The target, a bacterial cupin type-2 domain-containing protein (possibly one domain of it): MKTITTLLLSLFSLLVYSQEFVGEFNKVRPDSAFENIHIHQISTNPNSTTFAIWVKNKVKIHKHVNHVEHIYITQGEGRFQLGSTTYHIEPGDLIIVPEDTWHGVSVTSDVPLRVISIQTPEFNGIDRIFKD

The starting design, a minibinder of 94 residues: MSAAEREYRAKSREIIRQLSDEAAEVLAERLADAFGTTPDGDPREQIAGYLSDPEGFLAVLQDIIMNGDDKFSNKDNNLLVALAQRVAALLKAQ

Co-folded model of the target and the binder:
């Protein structure tokens, strides 16, 4: 009994340490007023980091040398540059940005672009290079 | 002071010197605000003073970088990232 109970408590403790999210993403709002870009971290661990990101105007061309970024569009429209190609993007689109790949976006909708961004592995903002 | 701390301070000061005047003033102001202090004197020397609190310094740098402060030039943004990388490397070595 004690061994089984200890295992269950240990599993419950792992669930407490793991960030979890269940909710309607379309109801998530920025934490504060912002001019162009607002980033809200939803979850982070050694395997991945998940953000909600709002963009009113543009995200400048940049790259992540050691991270793959998955971007799912939930609101707004824009022109997304991926490497040398530019795509029209709209809600429901998924974009996979490979490591070391230049990318950026210009918003074309009146409403802000809102995305889910998942970086792999864990991302703390440091793996980011802008075109100079 | 350890060899790692000497290298950290030297490399970080080199990066701080390369910041534009505008970026140095903004960073110094953001650091002072976060630490509850008043900016005074040379912004670059004020920024360098925070190297003694690498955990707090990194937190401010990450906030600036992550929250999309697009008022900096690309060169200044890359310098801010390089500075954050030096601070993070020090903390990892400790």
């Amino acid at each position: 009994m004690k061994t089984i109970t200890t295992l269950l408590l240990s599993l419950f403790s792992l669930l407490v340490y793991s960030q979890e999210f269940v909710g309607e993403f379309n109801k998530v709002r920025p934490d504060s007023a912002f001019e162009n870009i607002h980033i809200h971290q939803i979850s982070t661990n050694p395997n991945s980091t998940t953000f909600a990101i709002w963009v009113k105007n543009k995200v400048k061309i940049h790259k992540h040398v050691n991270h793959v970024e998955h971007i799912y569009i939930t609101q707004g429209e824009g022109r997304f540059q991926l490497g040398s190609t530019t795509y029209h993007i709209e809600p429901g689109d998924l974009i996979i940005v490979p490591e070391d790949t230049w990318h950026g976006v210009s918003v074309t909708s009146d409403v802000p672009l809102r995305v889910i961004s998942i970086q792999t592995p864990e991302f703390n903002g440091i793996d980011r290079i802008f075109k100079d | 002071m350890s060899a790692a701390e000497r290298e950290y301070r030297a490399k970080s000061r080199e990066i701080i010197r390369q910041l534009s005047d505008e970026a140095a003033e903004v960073l110094a102001e953001r650091l002072a605000d976060a630490f509850g202090t008043t900016p005074d004197g040379d912004p670059r020397e004020q920024i360098a003073g925070y190297l003694s609190d690498p955990e707090g310094f990194l937190a401010v740098l990450q906030d600036i970088i992550m929250n999309g402060d697009d008022k900096f030039s690309n060169k200044d943004n890359n310098l801010l990232v390089a500075l954050a990388q030096r601070v993070a490397a020090l903390l990892k070595a400790q």

The site combines strand residues I37, I39 and F51 of the target with its loop residues K58, K60 and most of the stretch from F123 to D132. The binder meets it with helices 4 and 5 and the loop between them. On helix 4, M66 rests against target I39, F51 and G125, while Q62 hydrogen-bonds to the backbone of target N124. Helix 5 follows the target's loop stretch, placing binder N74, N77 and N78 beside target F130, and binder A84 and Q85 beside target I126.

All structures and outcomes here are computed, and none is measured. Each variant makes one edit to the binder and is compared with the parent sequence, the best design up to that point.

## Variant 1: N77R

N77R, on helix 5, comes out level with the parent sequence in the prediction. The arginine keeps the asparagine's contact with target F130 and also reaches target K60, bringing like charges together. Elsewhere, binder N74 loses its hydrogen bond to K60, and helix 4 trades some contacts for others. Gains and costs may cancel, and the edit is not kept.

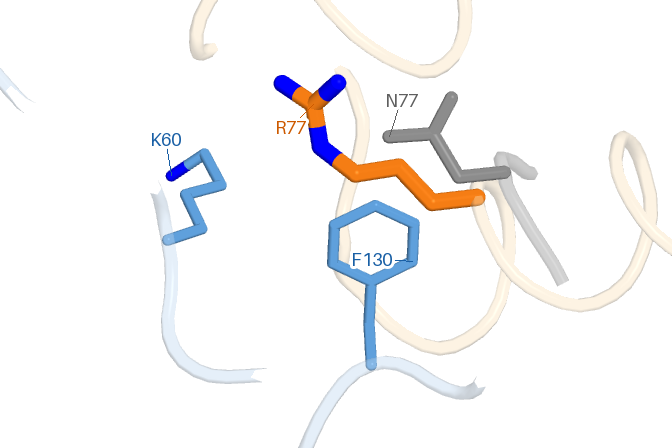
N77R beside target K60 and F130, with the old side chain in gray, the new one in orange and target residues in blue. These views use one predicted model apiece and draw its polar contacts as dashes; the text counts only contacts that most of the models share.

## Variant 2: N77Q

With N77Q, the prediction is again about even. Glutamine offers the same amide on a longer side chain and lies against target F130 as asparagine does. Binder Q85 loses its hydrogen bond to the backbone of target I126, at no evident cost. The parent sequence stands.

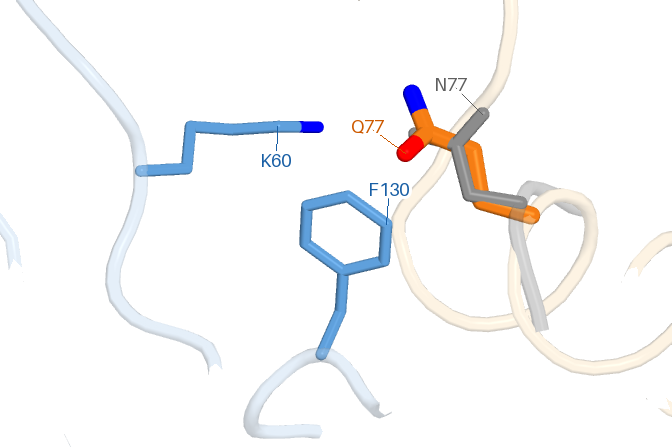
N77Q with target K60 and F130.

## Variant 3: N74G

N74G, near the start of helix 5, comes out neither ahead nor behind. The asparagine hydrogen-bonds to target K60 and the backbone of target K131, and packs against F130 and K131. Glycine only grazes target F130 and D132. The contacts do not explain why so much can be lost to so little effect. N74 stays.

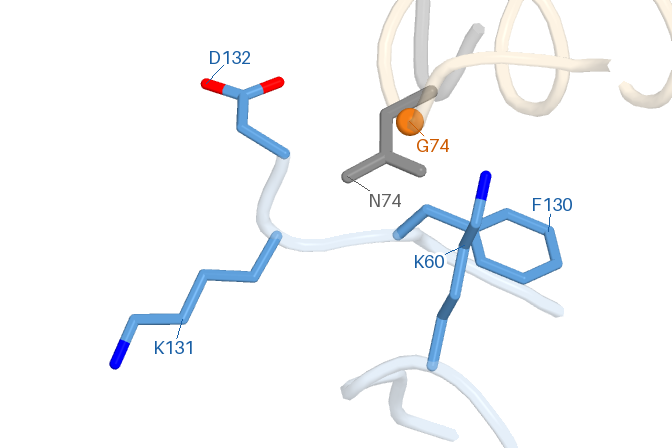
N74G with target K60, F130, K131 and D132.

## Variant 4: I65E

On helix 4, I65E comes out behind in the prediction. In the parent sequence, the backbone of I65 hydrogen-bonds to target R128. The glutamate variant cannot be placed reliably on the target, so its contacts are unknown. A charge may be a poor substitute for the branched hydrocarbon here, and the edit is dropped.

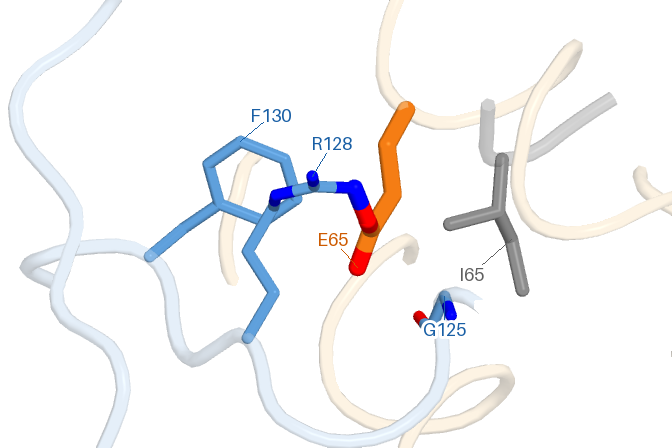
I65E with target G125, R128 and F130.

## Variant 5: F72E

F72E, in the binder's connecting loop, leaves the prediction about where it was. Phenylalanine and glutamate both hydrogen-bond to target K60 through their own backbone, which probably explains why such different side chains serve equally well. The parent sequence keeps F72.

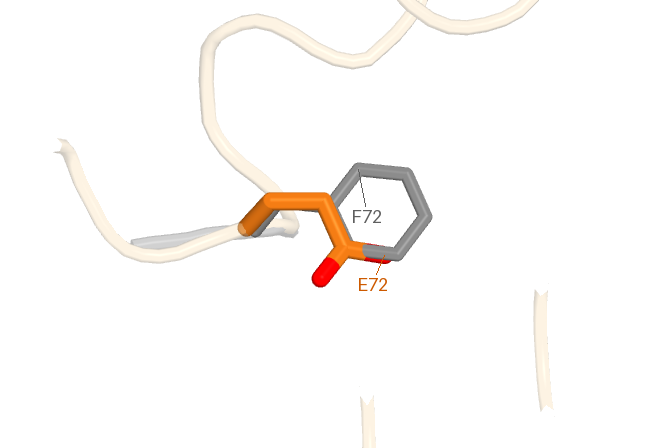
F72E, with no target residue close enough to be drawn.

## Variant 6: A88V

A88V, on helix 5, comes out ahead in the prediction. Valine, like alanine, only brushes target I126, and binder Q85 loses both its packing and its hydrogen bond with that residue. A larger nonpolar group may suit the edge of this patch, but the contacts do not account for the gain. A88V enters the parent sequence.

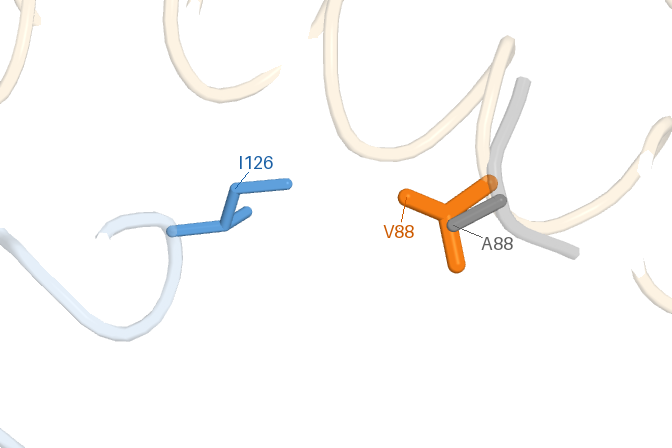
A88V with target I126.

## Variant 7: N67Q

The prediction puts N67Q, on helix 4, level with the new parent sequence. Either amide makes only glancing contact with target I37, H38 and I39, so the added length seems to achieve little. Binder V81 gains a contact with target I126, but the edit is not carried forward.

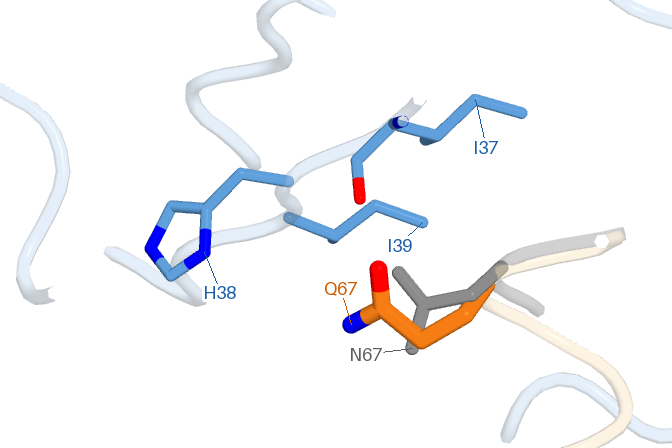
N67Q with target I37, H38 and I39.

## Variant 8: S73W

S73W, in the connecting loop, comes out far behind. The small serine sits just within reach of target K60, whereas with tryptophan the prediction finds no dependable arrangement of the complex. A likely reading is that the loop passes too close to the target to accommodate an indole ring. S73 is retained.

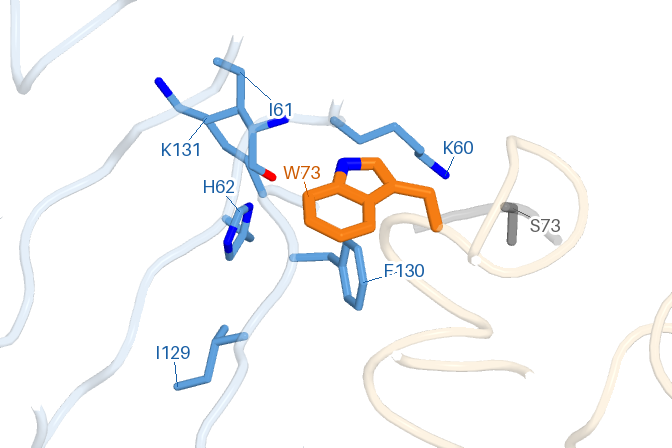
S73W laid onto the parent sequence's pose, with target K60, I61, H62, I129, F130 and K131.

## Variant 9: N78W

On helix 5, N78W falls far behind in the prediction and is set aside. The asparagine packs against target F130 and hydrogen-bonds to its backbone, while the variant has no trustworthy placement. Tryptophan is much larger and cannot reproduce the geometry of an amide, so it probably disrupts this close fit.

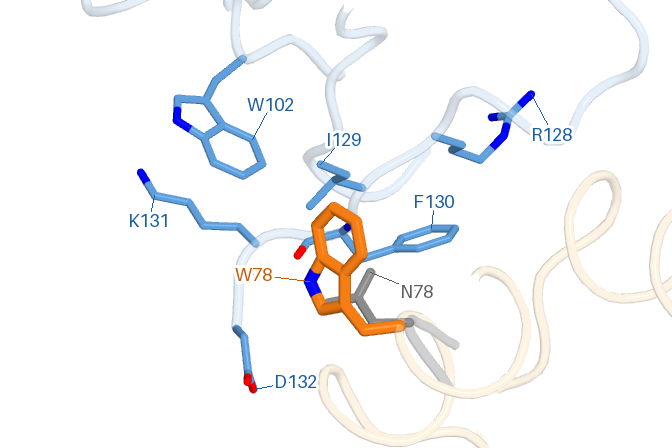
N78W laid onto the parent sequence's pose, with target W102 and R128 through D132.

## Variant 10: N78R

N78R also comes out far behind, and its position on the target is uncertain. Arginine can donate hydrogen bonds, but its donors lie much farther from the helix than asparagine's. The bond to the backbone of target F130 may therefore depend on reach as well as chemistry. The parent sequence is unchanged.

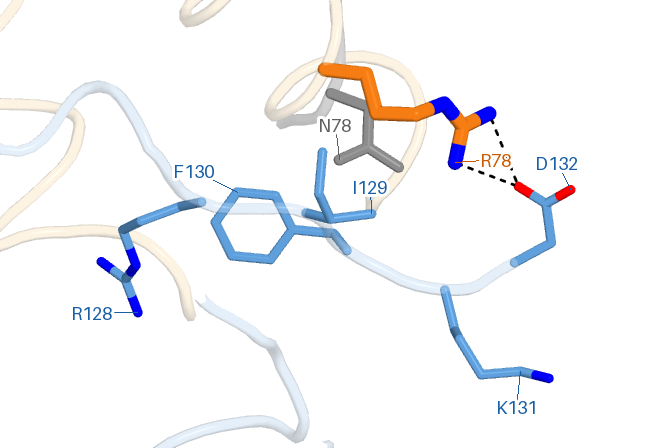
N78R with target R128, I129, F130, K131 and D132.

## Variant 11: R86P

R86P puts the design behind in the prediction and is not kept. Neither residue has a lasting contact with the target, and elsewhere the variant even gains a hydrogen bond from the backbone of binder I65 to target R128 and packing of binder V81 on target I126. The cost plausibly lies within helix 5, since proline lacks the backbone NH that helical hydrogen bonding requires.

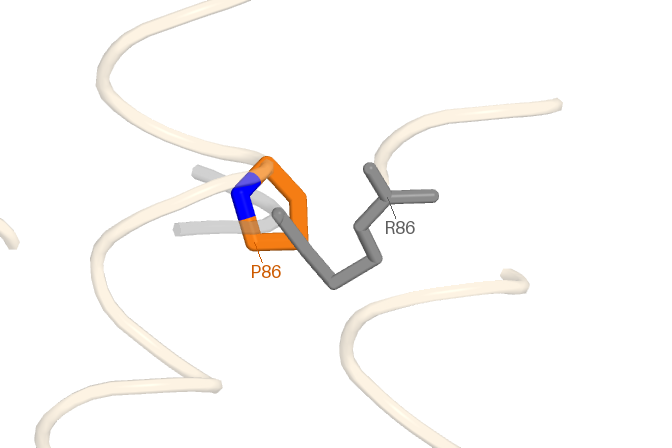
R86P, with no target residue near enough to be shown.

## Variant 12: N78D

With N78D, the design comes out far behind, and no reliable complex emerges. Aspartate has nearly the shape of asparagine, but it is negatively charged and its side chain cannot donate a hydrogen bond. This suggests that binder N78 acts as a donor to the backbone carbonyl of target F130. The asparagine stays.

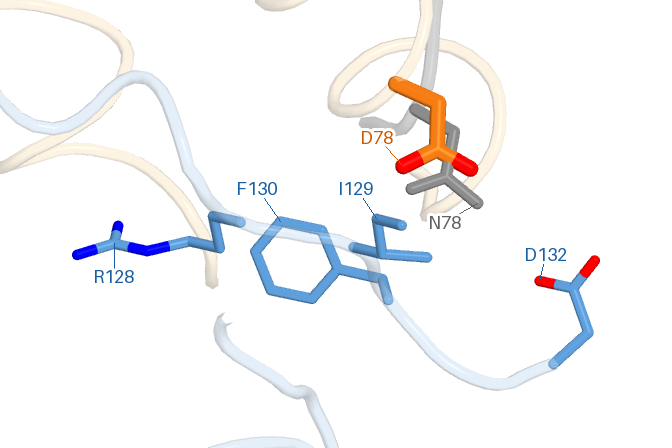
N78D with target R128, I129, F130 and D132.

## Variant 13: I65E

I65E, now made alongside A88V, again comes out behind. In this parent sequence the isoleucine only skims target G125, R128 and F130. Glutamate packs against G125 and bonds to R128 through its own backbone, and binder N77 and V81 gain contacts with the target loop. Binder M66, however, loses its contact with target I39. That nonpolar packing may be worth more than the additions, and the edit is dropped.

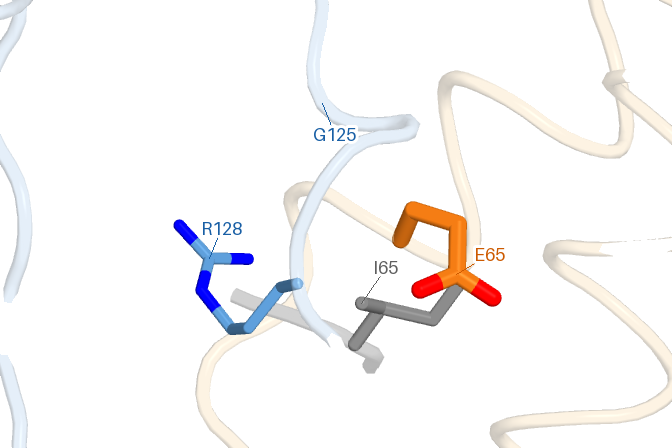
I65E with target G125 and R128.

## Variant 14: N78V

N78V lands far behind the parent sequence in the prediction and is discarded. The variant yields no convincing pose from which to read contacts. Valine is compact and uncharged, so bulk and charge alone seem insufficient to explain this position. It lacks the amide that bonds to the backbone of target F130, as does every other replacement for N78.

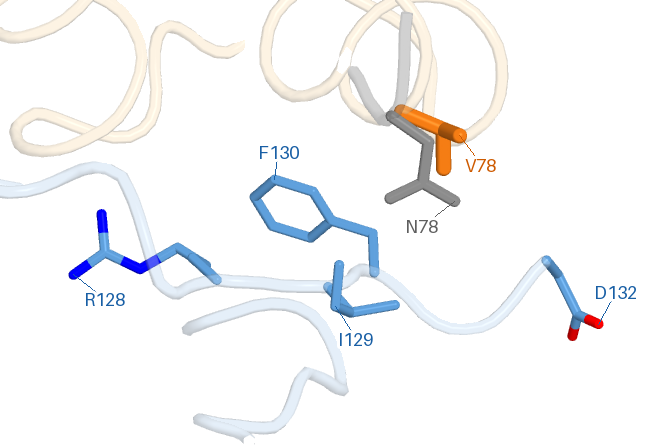
N78V with target R128, I129, F130 and D132.

## Variant 15: N74G

Repeated with A88V present, N74G comes out behind. As before, glycine gives up the hydrogen bonds to target K60 and K131 and retains only a light touch on F130 and D132. Binder Q85 regains its packing on target I126, apparently without making up the loss. An edit that is neutral in one background can thus be costly in another, and N74 is kept.

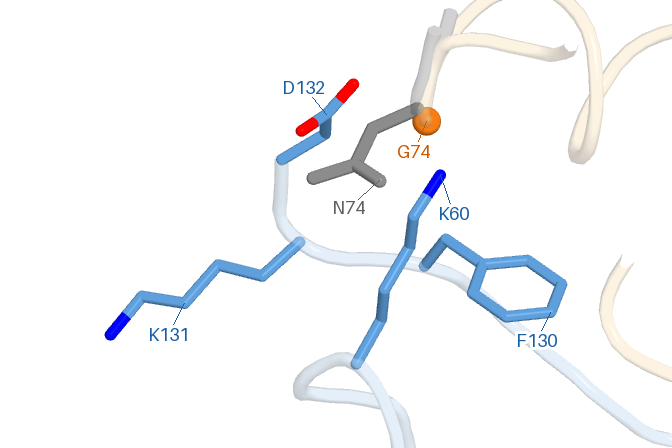
N74G beside target K60, F130, K131 and D132.

## Variant 16: I65M

The prediction places I65M behind the parent sequence. Where isoleucine lightly touches target G125, R128 and F130, methionine lies against target I126 and bonds to R128 through its own backbone. These contacts do not explain the decline. Since methionine and glutamate both trail, the compact, branched shape of isoleucine may matter, and it remains in place.

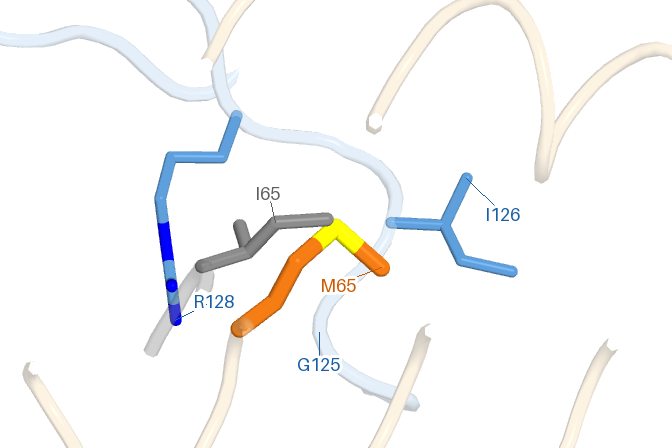
I65M with target G125, I126 and R128.

## Variant 17: N67K

N67K comes out ahead in the prediction. The asparagine's faint contact with target I37, H38 and I39 gives way to definite packing on I37, and the backbone of binder I65 recovers its hydrogen bond to target R128. Lysine's long run of methylene groups probably offers I37 a nonpolar surface that neither asparagine nor glutamine supplies. N67K joins A88V in the parent sequence.

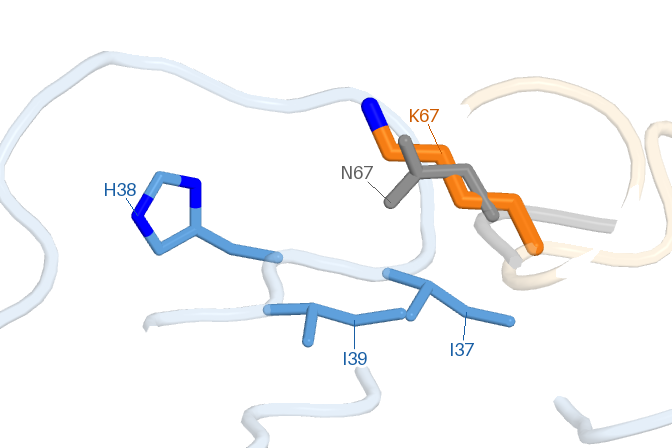
N67K with target I37, H38 and I39.

## Variant 18: N74W

N74W leaves the design far behind in the prediction. Tryptophan leans on target K131 and D132 but loses the asparagine's packing on F130 and its hydrogen bonds to K60 and the K131 backbone. The binder's backbone gains a bond to target K60 at D69 and loses the one to target R128 at I65. Bulk appears to be no substitute for well-placed polar groups, and the edit is rejected.

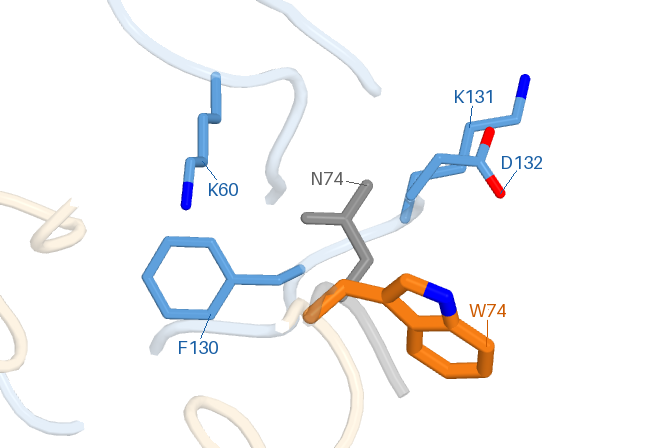
N74W with target K60, F130, K131 and D132.

## Variant 19: N77L

With N77L, the design comes out ahead. Leucine keeps the contact with target F130 and adds packing on target K60, which now forms a salt bridge with binder D70, although the backbone bond from binder I65 to target R128 is lost. Leucine plausibly suits the aromatic ring and the hydrocarbon stem of the lysine, without arginine's like charge or glutamine's polar tip. The edit is carried forward.

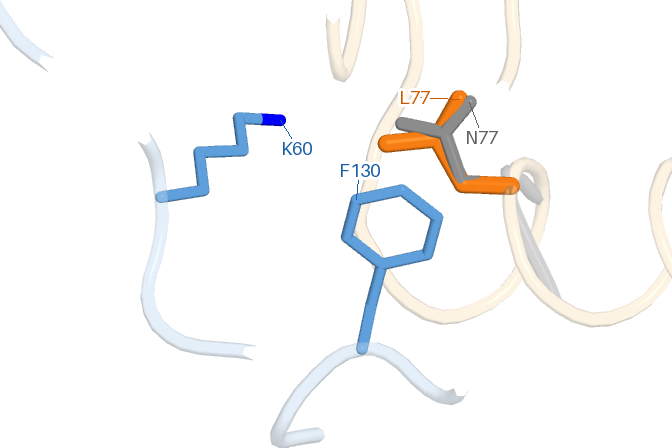
N77L with target K60 and F130.

## The resulting design

The best design carries N67K, N77L and A88V. It comes out far ahead of the starting design, and its interface is predicted with confidence.

Its sequence: MSAAEREYRAKSREIIRQLSDEAAEVLAERLADAFGTTPDGDPREQIAGYLSDPEGFLAVLQDIIMKGDDKFSNKDLNLLVALAQRVVALLKAQ

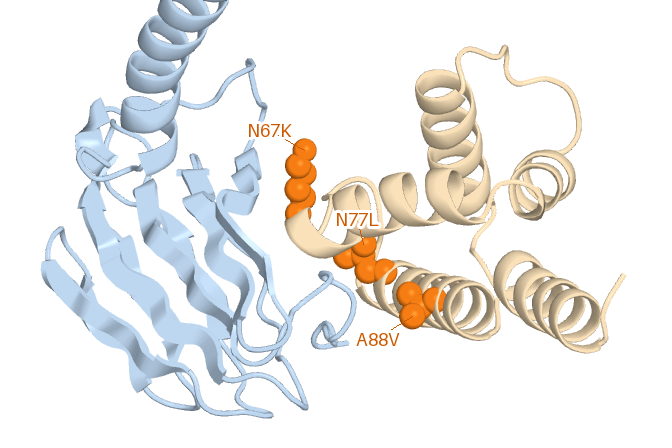
The whole final complex, with the target in pale blue, the binder in pale orange and the side chains that differ from the start as orange spheres.

## What the target asks of a binder

The predictions favor short amides facing the backbone of the target's loop. Binder N78, bonded to target F130, is the clearest case, with tryptophan, arginine, aspartate and valine all far behind. Binder N74 links target K60 and K131, and asparagine is preferred there too: glycine is at best neutral, and tryptophan is very costly.

Around these polar anchors, the predictions favor hydrocarbon surface on the binder: leucine at 77 against target K60 and F130, lysine at 67 against target I37, and isoleucine at 65 beside target R128. Valine is preferred to alanine at 88, for reasons the contacts leave open. Binder Q62, M66, D70 and A84 also contribute to the modelled interface, though no variant tests them. Binder position 72 bonds through its backbone and accepts either phenylalanine or glutamate.

The changes to avoid are a bulky ring at 73 or 74, loss of the asparagine at 78, glutamate or methionine at 65, and proline at 86 within helix 5. Added contacts alone do not ensure better predicted binding, which seems to depend on side chains whose length and polarity match the surface they face.